A phenylalanine on one of the target's strands lies at the center of this site, with a threonine on one side and a histidine and an acidic loop on the other. The target is a secreted protein from Flavobacteriaceae, possibly a single domain of it, and the binder is a helical minibinder of 75 residues. All structures and binding effects here are computed, not measured, and may be mistaken.

Target sequence: MKKSSLLKIITFTLLAGITSCGSSDSPGTIFIPDFTATWPVEGDEDYFMNLQYPSNDTKYDNGPLHSGEILGEEQHNDGDDPRHNNILKGIFNGLDIEFTIERENGDKIEYKGKMTPISETNHFIVKISLNSPQEGAMVLSR

Starting binder: SSSSSSSALALLYRLANRQFSYKDYPDPRDYLNAFLDEFPEATRAFLIAEVMDMGYKLKDARDYVRSVLRERAAQ

Folding the sequences together gives this model.
């Protein structure tokens, strides 16, 4: 046994529950990121993003990460705001996410980013970090 | 900040584990009170988002959350 590196290796092996994160999730666990919710936009209490699966057919992909379609809505409390309730559509691939908002004024707003799960073994999404060439950065957190 | 994310994380673990669900509460006021009993530092925005997921429009969700927070502050 190697003493000096074993402290870090023991920490790694004591995180054996995280080792299950280095392989497929436990049997019976859905590997699809669970992002379906209404998300408050950080820094704007009047602004929300609703993100949904358009169907449940995304359960199984060929590969270690699931992918599928996203359907949703940007929602703003002020009915005169251009962000007031526009459809969004996109895709996810594992923890990668992108979608486009088509606003009534003809603007097309593109977002791309990453989803943060609650843990390596629990795919409940707690944060979505996004960037748009049109609108800049956006963070969704719950 | 770390303190608010720590509180939010505890709430999110309960939601993720289905230990707490709006589906068990027909009245959003009852859900919000039960939620805030477990997690009194939940943000207003997060509570609004939860009521919207129950099927309420943003303006109505805001009214429910405002009403519950005012009631709790008066206790």
């Amino acid at each position: 046994m190697k003493k000096s590196s074993l402290l870090k290796i023991i920490t790694f092996t004591l995180l054996a529950g995280i080792t299950s994160c280095g392989s497929s999730d436990s049997p019976g666990t859905i590997f699809i990121p669970d992002f379906t919710a209404t998300w408050p936009v950080e820094g704007d209490e009047d602004y929300f993003m609703n993100l949904q699966y358009p169907s449940n057919d995304t359960k199984y992909d060929n590969g270690p990460l699931h992918s599928g379609e996203i359907l949703g809505e940007e929602q703003h409390n002020d009915g005169d705001d251009p962000r007031h309730n526009n459809i969004l559509k996109g895709i996810f691939n594992g923890l990668d996410i992108e979608f486009t908002i088509e606003r009534e004024n003809g603007d097309k707003i593109e977002y791309k980013g990453k989803m943060t799960p609650i843990s390596e073994t629990n795919h409940f999404i707690v944060k979505i970090s996004l960037n748009s060439p049109q609108e800049g950065a956006m963070v969704l957190s719950r | 900040s770390s303190s608010s994310s720590s509180s939010a994380l505890a709430l999110l673990y309960r939601l993720a584990n289905r230990q707490f669900s709006y589906k068990d509460y027909p009245d959003p006021r009852d859900y919000l009170n039960a939620f805030l009993d477990e997690f009194p530092e939940a943000t207003r925005a997060f509570l609004i988002a939860e009521v919207m997921d129950m099927g309420y429009k943003l303006k109505d969700a805001r009214d429910y959350v405002r009403s519950v927070l005012r009631e709790r502050a008066a206790q």

The binder's helix 3 lies across target A37, T38, P40 and that phenylalanine, F48. Helix 4 reaches the target's D46, F48, H76 and N77, while helix 1 covers its I118, F124, V126 and R142. Mutations always refer to the binder, and each variant is compared with the parent, the best design so far.

The first variant is Y13R+D53N. Binder Y13 rests on target I118, and D53 sits against target A37 and T38, hydrogen bonding to both the side chain and backbone of T38. The pair is predicted to impair binding severely, and no reliable pose emerges. Adding charge beside an isoleucine and removing it beside the threonine could each contribute.

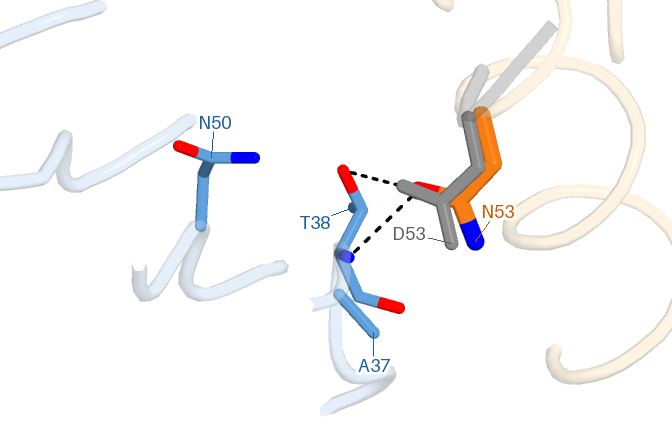
D53N near target A37, T38 and N50, with the old side chain gray, the new one orange and target residues blue, as in all close-ups. The close-ups each come from a single predicted structure, whose polar contacts are dashed; only those that persist from model to model count as bonds in the text.

L12I+R62I changes a leucine that contacts target F124, V126 and R142, and an arginine that forms a salt bridge with target D46 and a hydrogen bond with N77. It ranks far worse, with no dependable placement. Isoleucine at 62 can make neither polar interaction, and at 12 its branch near the backbone may fit poorly.

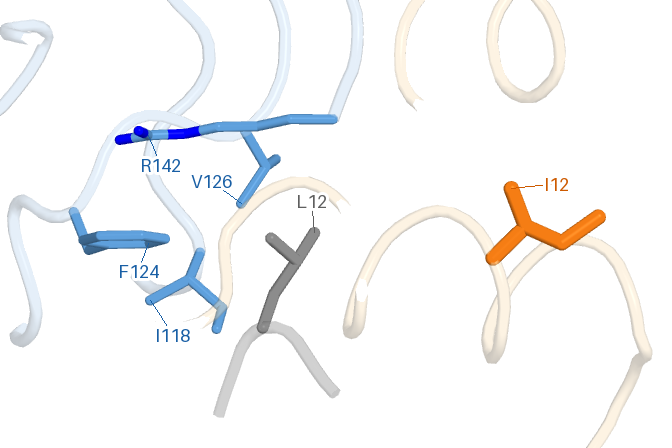
L12I laid onto the parent's pose, with target F124, V126 and R142.

Y13N+L58F alters the tyrosine on target I118 and the helix 4 leucine lying against target F48, H76 and N77. A much weaker binder is expected, and its position is uncertain. Asparagine offers I118 little nonpolar surface, while a rigid ring at 58 may crowd its neighbors.

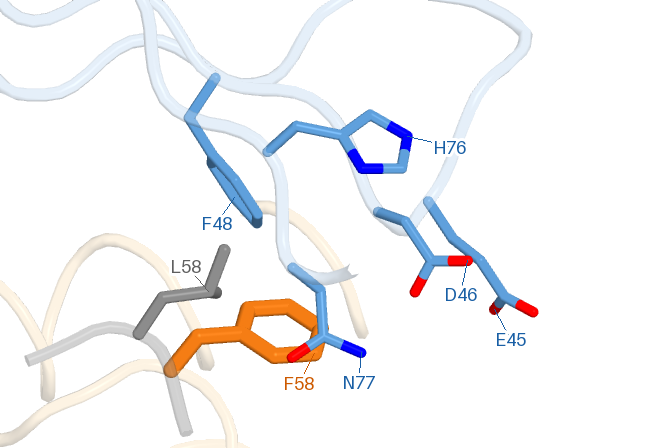
L58F among target D46, F48, H76 and N77.

In I48T+D53E, the binder loses the isoleucine touching target F48 and the aspartate bonded to target T38. This ranks far below the parent and yields no credible complex. Threonine would cover less of the ring, and glutamate, though still charged, may be too long for the original hydrogen bonds.

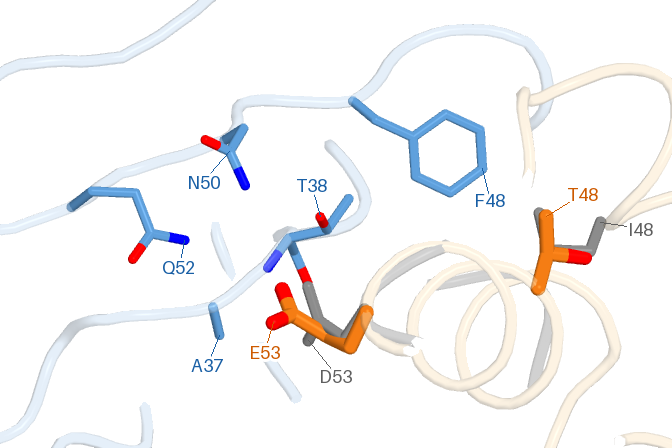
D53E and I48T on the parent's pose, near target A37, T38 and F48.

A45M+A49Q replaces two helix 3 alanines: A45 touches target P40, and A49 touches target T38, P40 and F48. Binding is predicted to suffer badly, with no trustworthy pose. Alanine contacts suggest a helix lying very close to the target, where longer side chains could prop it away.

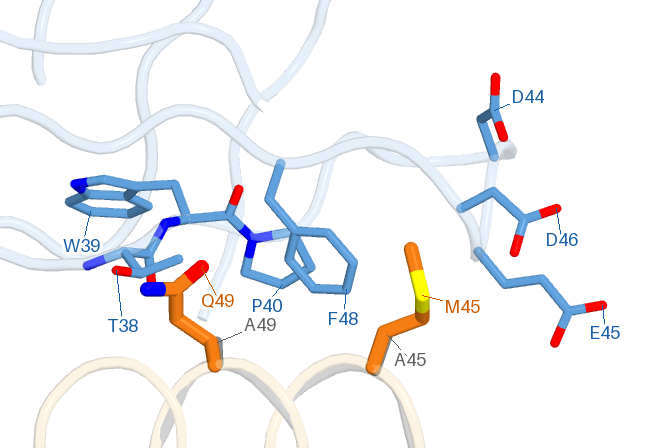
A45M and A49Q on the parent's pose, facing target T38, P40 and F48.

L15F+D53N pairs a change at a leucine that only grazes target F124 with one at the aspartate on target T38. The variant ranks far worse. In a shifted pose, F15 settles against F124, and N53 keeps both hydrogen bonds and the A37 contact but no longer packs against T38. Retaining those bonds is evidently not enough; either the lost charge or the larger ring may have moved the binder.

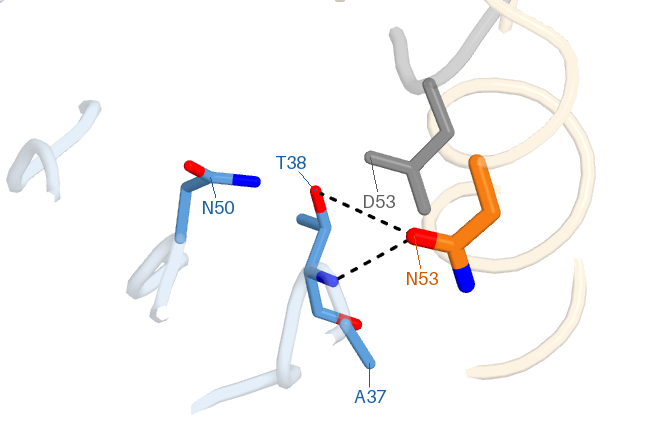
D53N beside target A37, T38 and N50.

A45V+L58F enlarges both the alanine on target P40 and the leuc­ine beside target F48, H76 and N77. It is expected to bind much more weakly, and cannot be placed with confidence. Either gain in bulk could cause crowding, and valine also suits a helix less well than alanine.

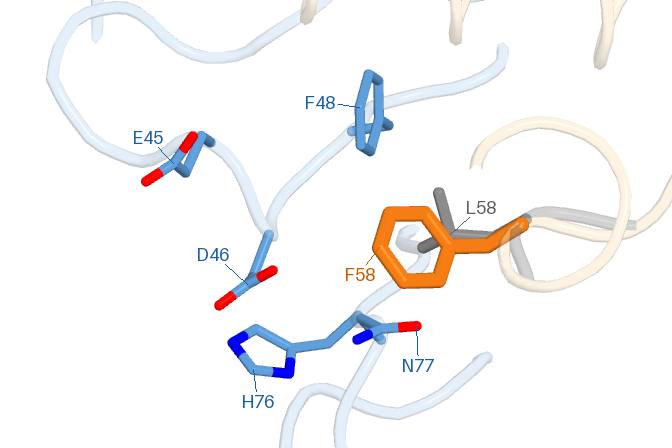
L58F on the parent's pose, with target F48, H76 and N77.

Next comes R44Y+L58Y. Binder R44 just brushes target E45, whereas L58 has its three contacts around target F48. The ranking falls sharply and the binding mode is unresolved. Since R44 contributes little contact, the ring at 58 is the likelier cause, although removing a positive charge near an acidic loop may also matter.

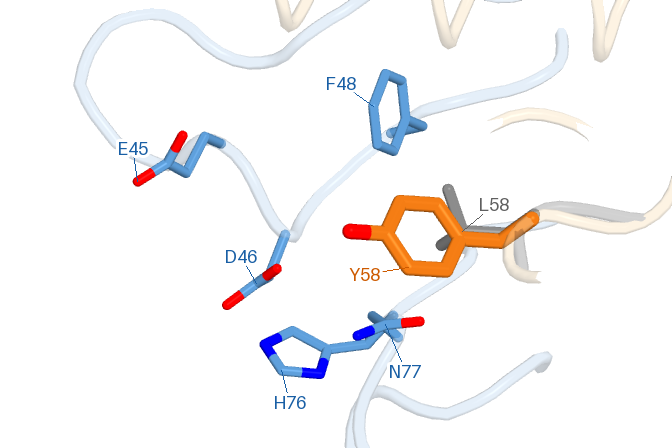
L58Y on the parent's pose, among target D46, F48, H76 and N77.

A16I+L58P changes the alanine against target F124, again with the leucine at target F48, H76 and N77. The predicted damage to binding is large, and no convincing pose remains. Proline lacks a backbone amide hydrogen and may distort helix 4, while isoleucine may be too big beside F124.

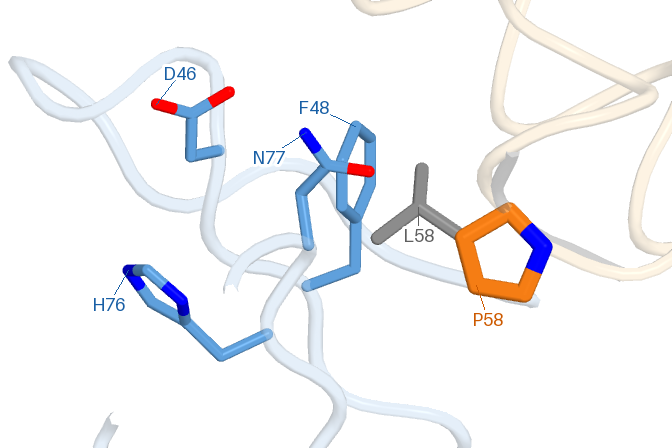
L58P on the parent's pose, near target F48, H76 and N77.

L9F+D53Q involves a leucine resting on target I118 and the aspartate at target A37 and T38. It ranks much worse, without a reliable complex. Glutamine is both longer than aspartate and neutral, so it may miss the geometry at T38. The share due to F9 is unknown.

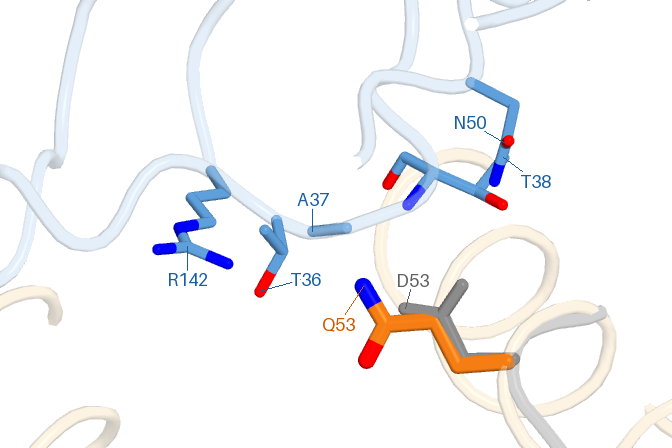
D53Q on the parent's pose, with target A37, T38 and R142.

F46E+M52I replaces the binder phenylalanine lying on target R142 and the methionine spanning target T38 and F48. A far weaker binder is expected, with no settled pose. Glutamate could in principle pair with arginine, but gives up the ring's broad surface, and isoleucine lacks methionine's reach.

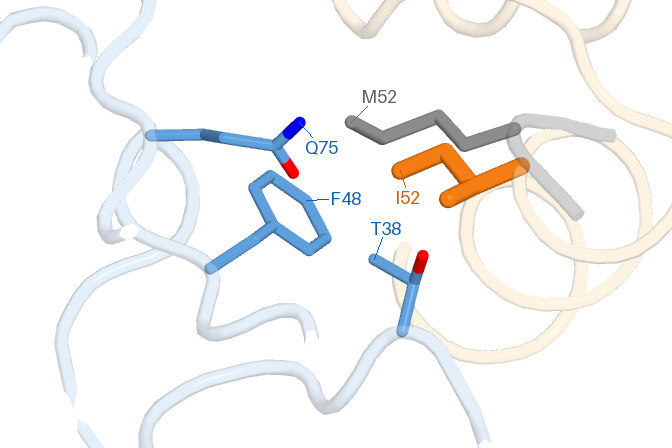
M52I on the parent's pose, beside target T38, F48 and Q75.

F46D+L58E puts acids in place of the ring on target R142 and the leucine on target F48, H76 and N77. These mutations are predicted to impair binding greatly, leaving the placement uncertain. Both trade nonpolar packing for charge, and E58 would lie near the target's own D46, which may repel it.

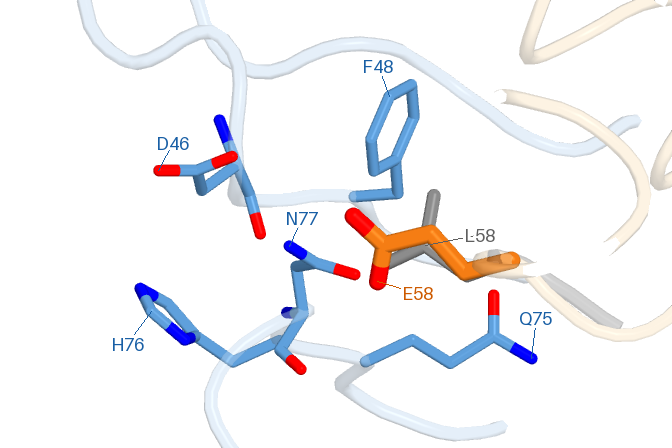
L58E on the parent's pose, near target D46, F48 and H76.

I48T+L58F changes two binder residues that both touch target F48, with L58 also meeting H76 and N77. It ranks far behind the parent and gives no firm pose. Three different partners have now accompanied F58 with the same result, which casts suspicion on the ring without isolating it.

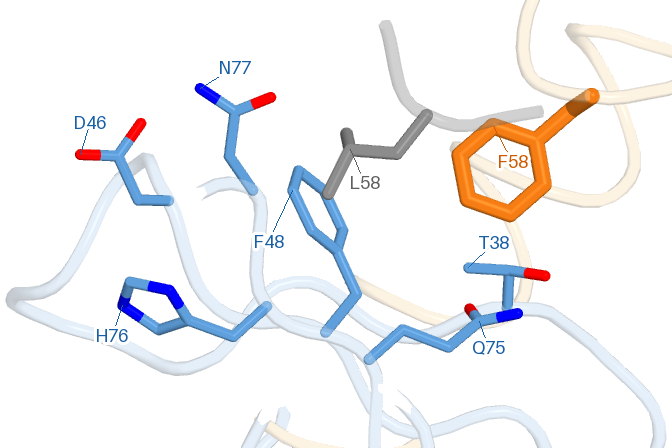
L58F on the parent's pose, with target F48, Q75, H76 and N77.

A8K+L58M combines an alanine that has no lasting target contact with the leucine at target F48, H76 and N77. The pair is predicted to improve binding and becomes the parent. K8 hydrogen bonds to the backbone of target R142, and M58 keeps all three of leucine's contacts while adding Q75. Two contacts disappear, binder A45 with target P40 and binder M52 with target F48. A flexible, unbranched methionine probably adapts where rings, proline and an acid may not, but the credit cannot be divided between it and the lysine.

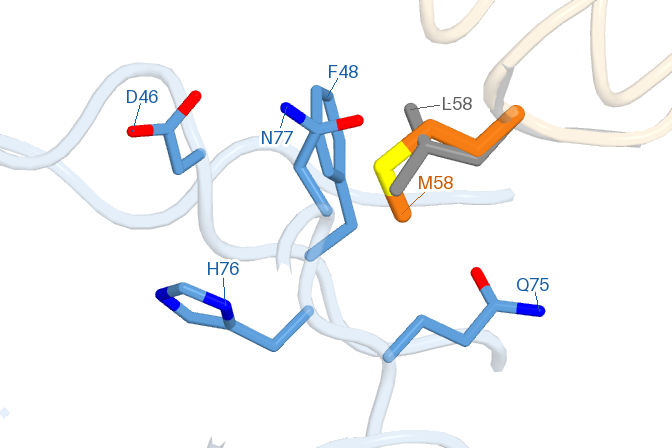
L58M, with the old binder laid onto the new pose, among target F48, Q75, H76 and N77.

On this parent, M52S+R66D changes the methionine on target T38 and an arginine with no regular target contact. The variant ranks far worse. S52 hardly reaches T38 and the pose moves: binder R44 gains a salt bridge to target E45, but M58 leaves target H76 and N77, and R62 loses its bridge to target D46. The small serine may let the binder slip, and D66 makes helix 4 less positive near an acidic surface.

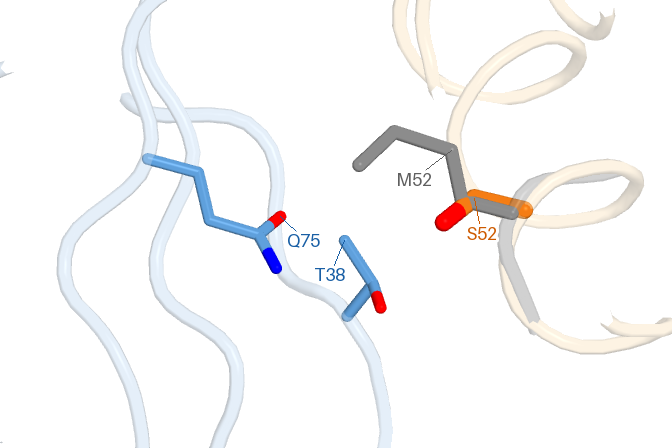
M52S near target T38 and Q75.

K23I+A49N alters a loop lysine that makes no consistent target contact and the alanine facing target T38 and F48. Much weaker binding is expected, and no dependable pose is found. Asparagine is the more likely culprit, since it brings a larger, polar group into a close contact.

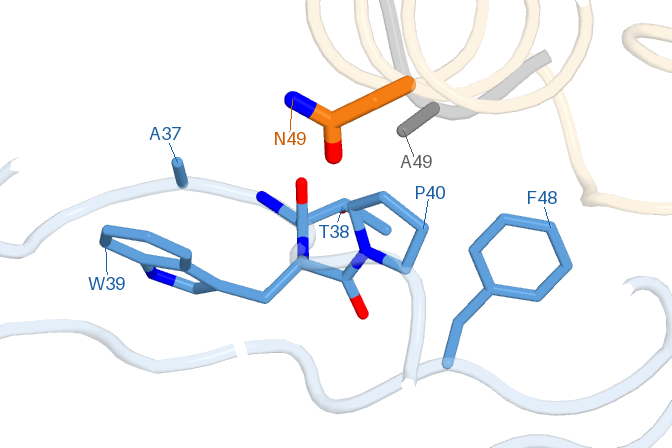
A49N on the parent's pose, against target T38, P40 and F48.

N17S+V65T changes an asparagine that skims target N122 and a valine with no persistent target contact. It ranks better, and both mutations are carried forward. Neither S17 nor T65 touches the target steadily, so the contacts do not explain the gain.

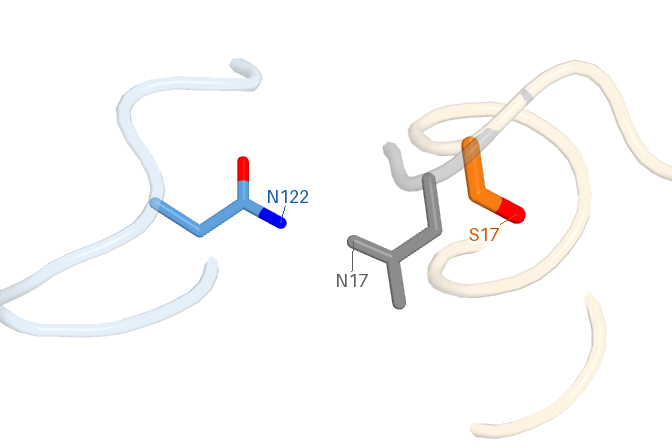
N17S near target N122.

Y13I+A49M replaces the tyrosine on target I118 and the alanine on target T38 and F48. The pair is predicted to impair binding heavily, with no credible pose. Methionine, like glutamine and asparagine before it, is larger than alanine, which suggests that position 49 is limited by space regardless of polarity. The loss of the tyrosine may contribute too.

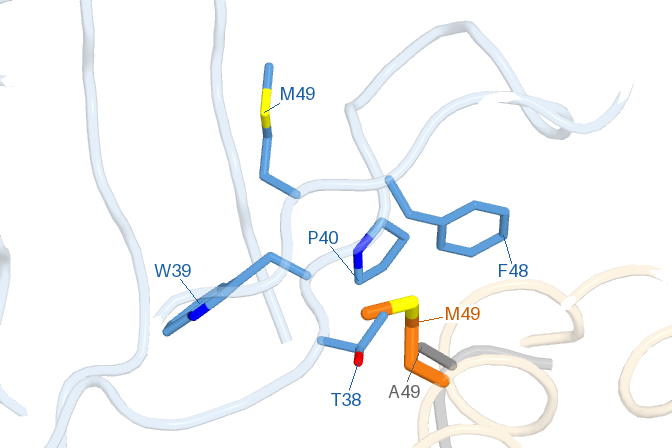
A49M on the parent's pose, facing target T38, P40 and F48.

The best design overall carries A8K+N17S+L58M+V65T. It ranks far better than the start, and its interface is predicted with confidence.

Final binder: SSSSSSSKLALLYRLASRQFSYKDYPDPRDYLNAFLDEFPEATRAFLIAEVMDMGYKMKDARDYTRSVLRERAAQ

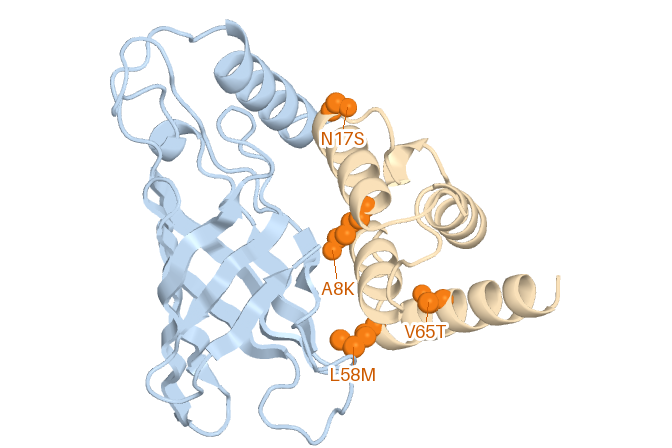
The final complex, with the target pale blue, the binder pale orange and side chains that differ from the start as orange spheres.

The predictions favor a close, largely nonpolar fit around target F48, flanked by polar anchors. Because every variant carries two mutations, the preferences at single positions are inferences. On the binder's helix 3, they point to isoleucine at 48 against target F48, a small alanine at 49 against target T38 and F48, and methionine at 52 and a short, charged aspartate at 53 against T38. On helix 4, they favor a flexible nonpolar residue at 58, best seen with methionine across target F48, Q75, H76 and N77, and arginine at 62 to pair with target D46.

On the other side of the site, the favored design keeps binder L9 and Y13 on target I118, L12 on target F124, V126 and R142, and A16 on F124. Binder F46 covers the target's R142, and K8 reaches its backbone. The predictions argue against added bulk at binder 45 or 49, rings, proline or an acid at 58, acids at 46, shorter side chains at 52, and even close relatives of aspartate at 53.